The target is a UspA domain protein from Micrococcaceae, a member of the universal stress protein family. Its binding site combines an exposed strand edge near the C-terminus with a largely hydrophobic patch on the neighbouring helices.

Target sequence: MNTEERIVVGVDGSEFSTAALQLAGRMARSLNAPLEIITCLGTSDFYLASHMPAGRVPSMEELEETAKRLVDQAVERAFGAEPPARLSRTVKFGPPAKTLVDESRDAQLLVVGRRGEGGFLTQVMGSVSGACAAHAHCPVLVVGQDSKVAEPEPGPTSG

Starting binder, a 64-residue minibinder: QRPGFSIYRFRIGDLPGFRVDDPDLPDAEVELPATREQAVRLLAALVGSTEAARRFLDELEAAA

All structures and effects on binding here are computed estimates, not measurements.

At the start, the binder's second strand pairs with the target's edge, with backbone hydrogen bonds from binder Glu29 to target Val142 and from binder Glu31 to target Val140. The binder's first helix covers target Leu23, Met27, Leu31 and Leu109. Each step edits the best design so far and is compared with it.

Step 1 puts asparagine in place of Asp21, which has no steady target contact, and glutamate in place of Pro26, which rests on target Ala19 and Val143. The design ranks worse, and its placement is uncertain. Trading a rigid, nonpolar ring for a charge may be the cost, though the edits are not separated.

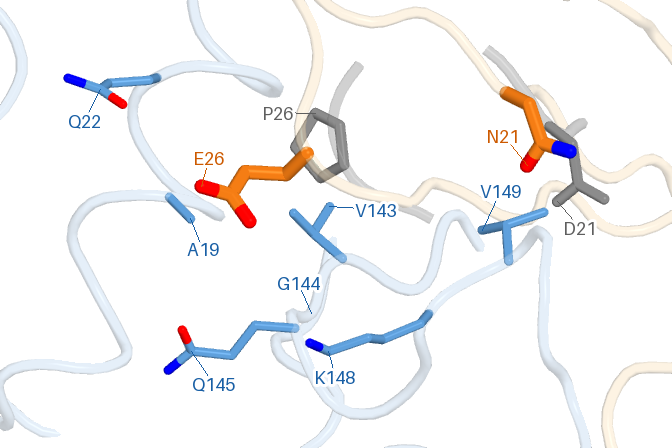
Glutamate in place of Pro26 and asparagine in place of Asp21 near target Ala19, Val143 and Lys148, with old side chains gray, new ones orange and target residues blue. Here and below, any dashes link polar atoms that lie close in one sampled model; a bond that most other predictions lack is treated as absent in the text.

Step 2 tries phenylalanine in place of Leu25, a loop residue lying against target Arg26. Binding is predicted to be weaker, with no reliable docking. The ring may be too bulky for this loop.

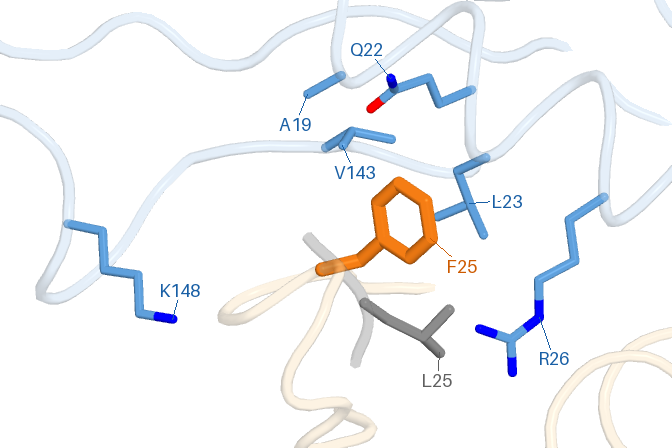
Phenylalanine in place of Leu25, with target Gln22, Leu23 and Arg26.

Step 3 combines leucine in place of the noncontacting Asp21 with aspartate in place of Gly48, which grazes target Arg26. The pair is predicted to be deleterious, and no dependable complex emerges to show why.

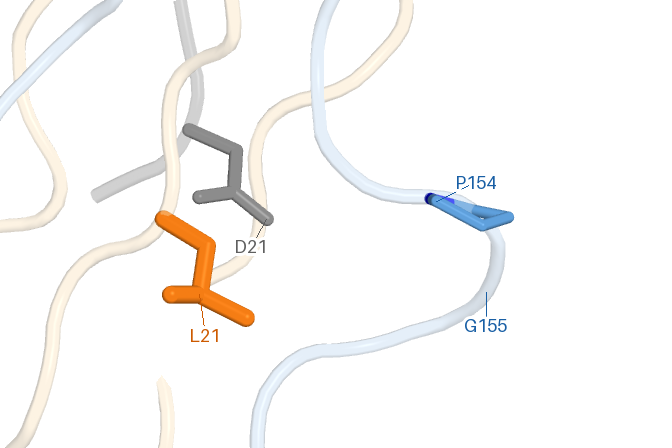
Leucine in place of Asp21, with target Pro154 and Gly155.

Step 4 brings glutamine in place of Val30, which sits on target Leu141, and glutamate in place of Gln38, which brushes target Met1. This ranks far worse and has no trustworthy binding position. A plausible culprit is the polar glutamine, which suits both the strand and its greasy partner less well than valine.

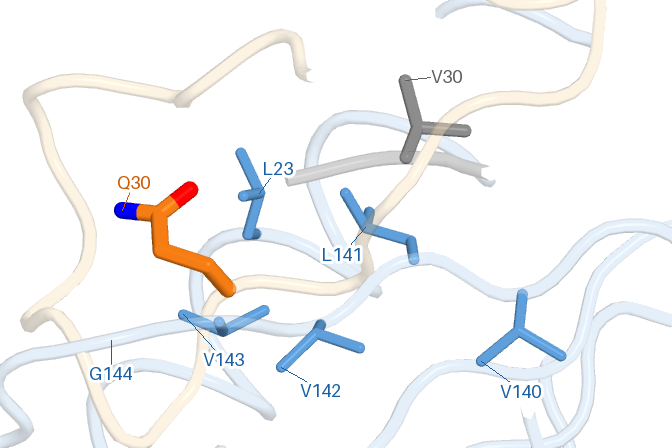
Glutamine in place of Val30, laid onto the earlier pose, with target Leu141 and Val143.

Step 5 uses glycine in place of both Ser6, which has no steady contact, and Asp27, whose backbone bonds to target Gly144. The result is expected to be a weaker binder, and its docking is unresolved. Glycine can make the same backbone bond, so added flexibility is a possible explanation.

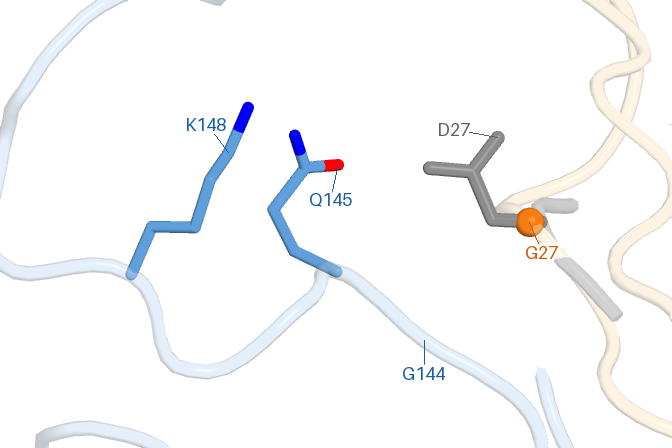
Glycine in place of Asp27, with target Gly144, Gln145 and Lys148.

Step 6 puts isoleucine in place of Glu31, which touches target Ala133 and bonds to the Val140 backbone, and glutamine in place of the noncontacting Glu37. The design ranks better, and both edits carry forward. Ile31 keeps those contacts, Gln37 stays clear of the target, and binder Pro26 gains contact with target Leu23. Branched, nonpolar isoleucine probably suits this strand better than glutamate, but removing the charge at 37 could also contribute.

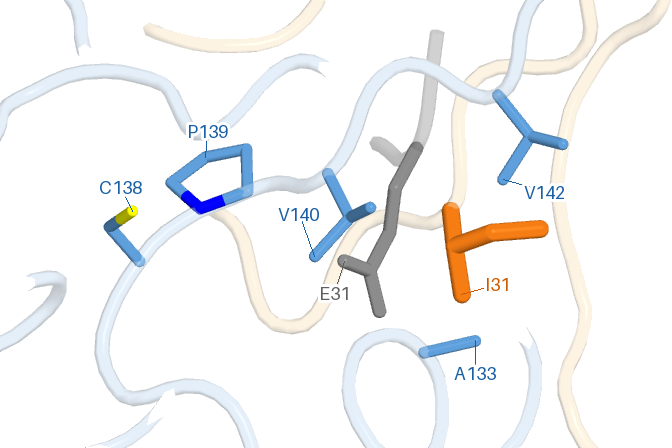
Isoleucine in place of Glu31, with target Ala133, Val140 and Val142.

Step 7 tests valine in place of Ala28, which only skims target Leu23, Leu141 and Val142. It ranks worse. Val28 settles against Leu23 and Leu141, and binder Phe10 and Val30 gain contacts, but binder Pro26 loses target Leu23. In this arrangement, the larger side chain may displace its neighbour.

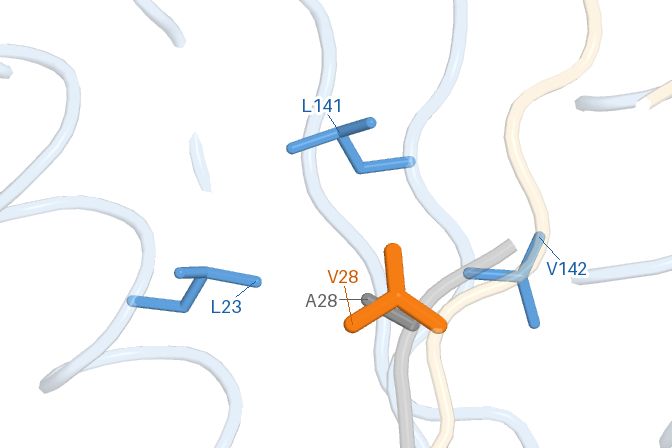
Valine in place of Ala28, with target Leu23, Leu141 and Val142.

Step 8 introduces phenylalanine in place of Leu15, which covers target Ala133 and Ala134, and tyrosine in place of Ile31, beside Ala133. The variant is predicted to bind more weakly. Tyr31 also reaches target Val142, but Phe15 keeps only Ala134, and binder Pro26 again leaves Leu23. The two rings may crowd each other.

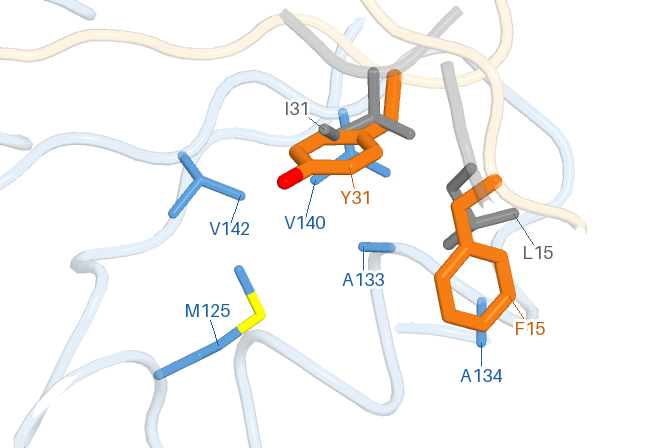
Tyrosine in place of Ile31 and phenylalanine in place of Leu15, with target Ala133, Ala134 and Val142.

Step 9 places proline in place of both Arg11, which has no steady contact, and Ile12, which leans on target Met125. This ranks far worse, with no credible docking. Consecutive prolines restrict the backbone and remove its hydrogen bond donors, likely distorting the end of the binder's first strand.

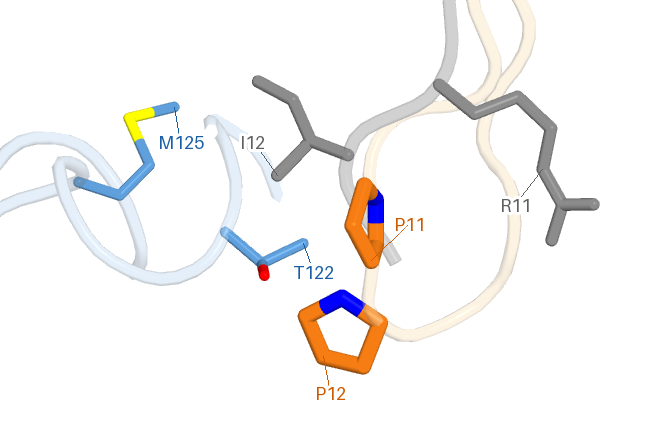
Proline in place of Arg11 and Ile12, laid onto the earlier pose, with target Thr122 and Met125.

Step 10 has glutamine in place of Pro23, which grazes target Lys148, and tyrosine in place of Arg41, which lies on target Leu31 and hydrogen bonds to Gln108. The edits are predicted to be deleterious. Gln23 finds no partner, and Tyr41 merely brushes target Met1 and Leu31. Losing arginine's combination of a nonpolar stem and a polar tip probably matters.

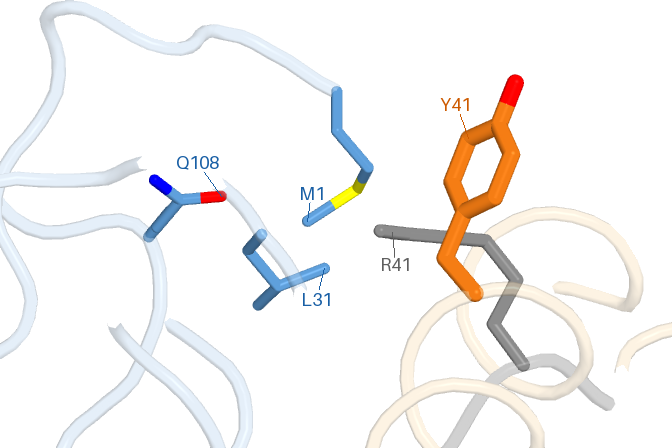
Tyrosine in place of Arg41, with target Met1, Leu31 and Gln108.

Step 11 tries asparagine in place of Phe10, which has no steady contact, and leucine in place of Val47, at the fringe of target Arg26. The design ranks worse. The binder shifts, and neither new residue engages the target. The contacts say little, though Phe10 may support the binder's own fold.

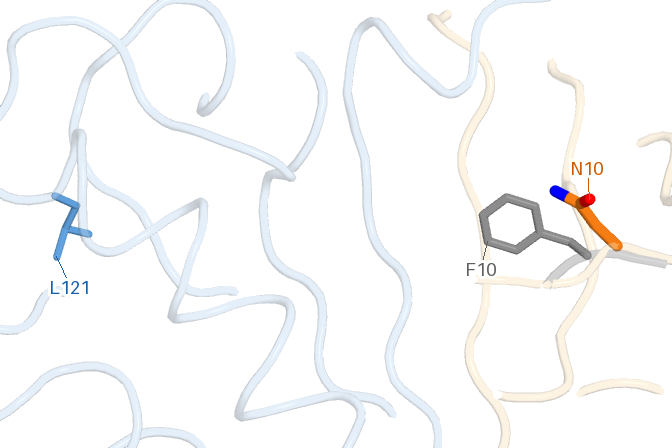
Asparagine in place of Phe10, with target Leu121.

Step 12 pairs methionine in place of the noncontacting Arg19 with glutamate in place of Asp22, which skims target Lys148. A weaker binder is expected. Met19 makes no steady contact, Glu22 just reaches target Arg26, and binder Pro26 loses Leu23, suggesting a disturbed loop.

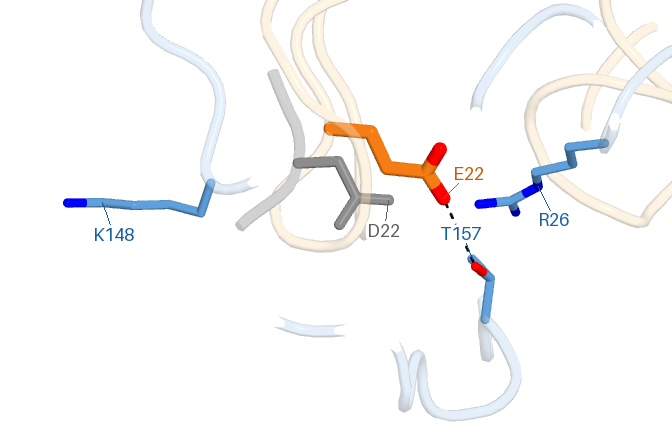
Glutamate in place of Asp22, with target Arg26 and Lys148.

Step 13 puts valine in place of Arg2, here without a steady contact, and tyrosine in place of Pro26, which nestles among target Ala19, Leu23 and Val143. It ranks worse. Val2 stays unengaged, while Tyr26 keeps Leu23 and hydrogen bonds to target Arg26, and binder Asp27 forms a salt bridge with target Arg114. These polar gains may not repay the lost packing on Ala19 and Val143.

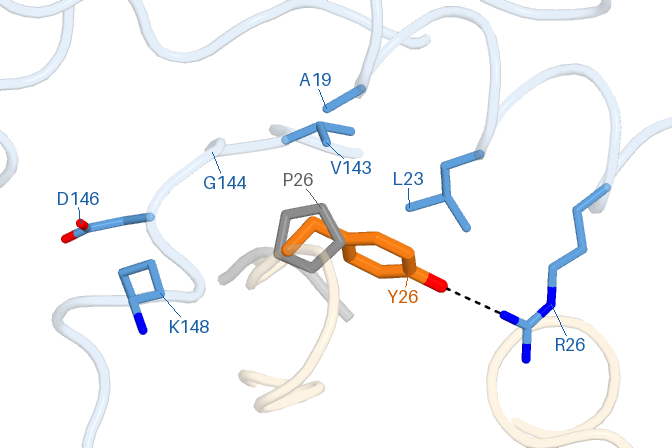
Tyrosine in place of Pro26, with target Ala19, Leu23, Arg26 and Val143.

Step 14 combines valine in place of Leu15, on target Ala133 and Ala134, with phenylalanine in place of Leu25, now against target Leu23 and Arg26. Predicted binding is weaker. The binder moves, Val15 hardly reaches the alanines, and Phe25 lies on target Ala19, Gln22 and Leu23. Binder Asp22 gains a salt bridge to target Arg26, but binder Pro26 loses Leu23 and Val143, so the ring may be taking its space.

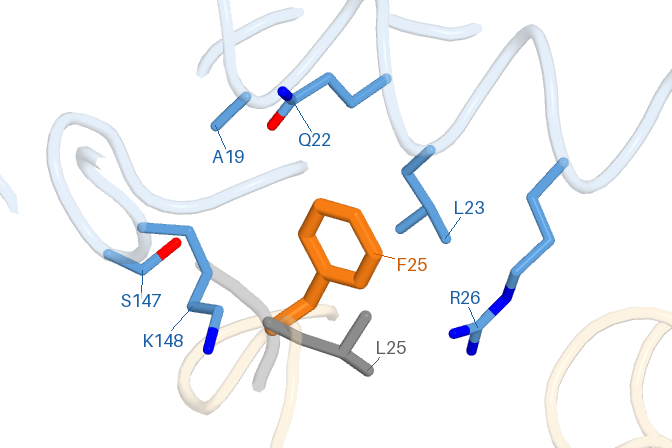
Phenylalanine in place of Leu25, with target Ala19, Gln22, Leu23 and Arg26.

Step 15 brings arginine in place of Ile7, which has no steady contact, and valine in place of Ala28, still skimming target Leu23, Leu141 and Val142. The design ranks better and becomes the best design so far. The binder repositions, with Val28 on target Val143, Val30 on Leu141, Phe18 on Arg26 and the Ala45 backbone bonded to Ser30. Binder Leu15 leaves the two alanines, and Pro26 leaves Leu23. Since Val28 alone ranks worse in step 7, the gain appears to need Arg7. It has no steady target contact, so it may act through the binder's shape.

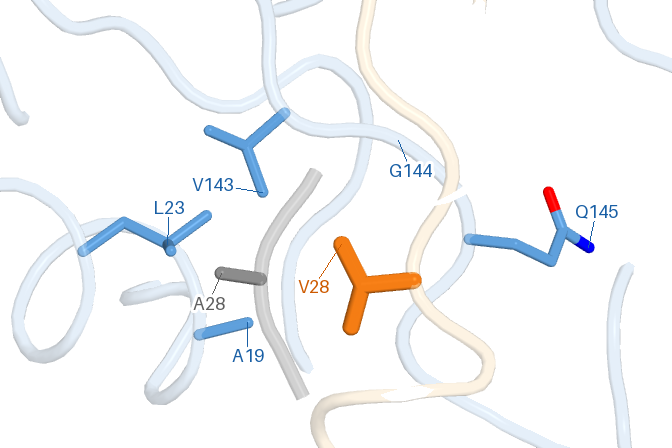
Valine in place of Ala28, with the old binder laid onto the new pose beside target Ala19, Leu23 and Val143.

Step 16 tests asparagine in place of Asp21, now grazing target Arg26, and isoleucine in place of Leu32, now resting on target Leu141. This ranks far worse. The binder shifts again, neither new residue holds a contact, and binder Leu25 replaces Phe18 on target Arg26. Leucine's exact shape may matter at 32, although every variant that changes Asp21 has also ranked worse.

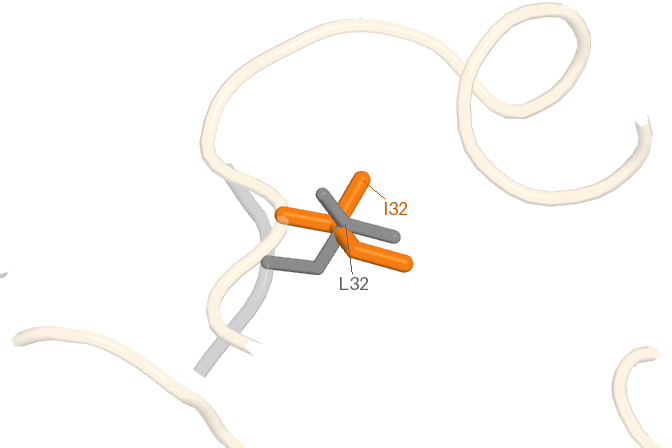
Isoleucine in place of Leu32, with the old binder laid onto the new pose and no target residue close enough to draw.

Step 17 puts tyrosine in place of Pro33, which now touches target Ala133 and Val140 and bonds to the Val140 backbone. The variant is predicted to bind more tightly and is kept. Tyr33 retains those contacts and adds target Val142. Its ring likely covers more nonpolar surface, and its backbone suits a strand better than proline's.

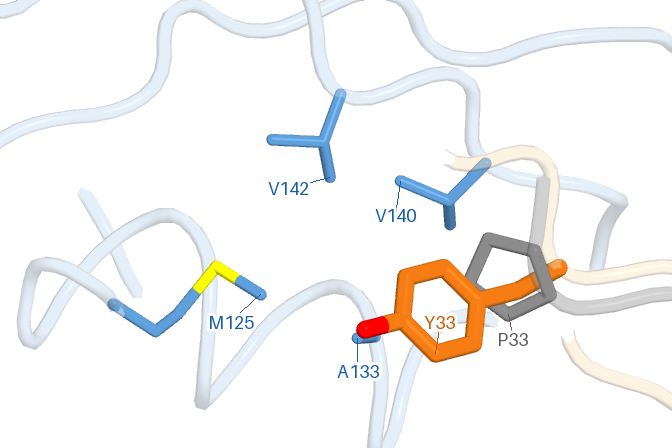
Tyrosine in place of Pro33, with target Ala133, Val140 and Val142.

The step 17 design is the best overall, ranking far better than the start with a confidently predicted interface. It carries Arg7, Val28, Ile31, Tyr33 and Gln37.

Final sequence: QRPGFSRYRFRIGDLPGFRVDDPDLPDVEVILYATRQQAVRLLAALVGSTEAARRFLDELEAAA

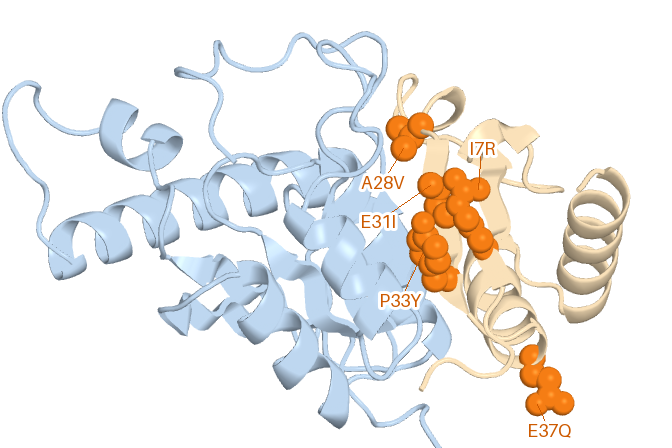
The final complex, with the target pale blue, the binder pale orange and side chains that differ from the start as orange spheres.

The predictions favor a binder that extends the target's sheet. In the final model, binder Glu29, Ile31 and Tyr33 make backbone bonds to target Gly144, Val142 and Val140, a pairing shifted by two residues from the start. Nonpolar side chains suit this stretch, with binder Val28 on target Ala19, Val30 on Leu141 and Val143, Leu32 on Leu141, and an aromatic ring at 33 over Ala133, Val140 and Val142.

Beside the strand, the favored design keeps binder Leu42 and Leu46 on target Met27, with Leu42 also covering Leu109 and Pro139, and binder Phe18 on target Arg26. Polar links sit at the rim, from binder Arg41 to target Gln108 and from binder Asp27 to target Lys148.

The predictions disfavor phenylalanine at binder position 25. With less certainty, because the edits come in pairs, they also argue against a polar residue at 30, isoleucine at 32, replacing Asp21, Pro26 or Arg41, and adding glycines or prolines in and around the strands. Extra contacts tend not to be favored when they cost existing nonpolar packing, unless the whole binder settles into a better fit.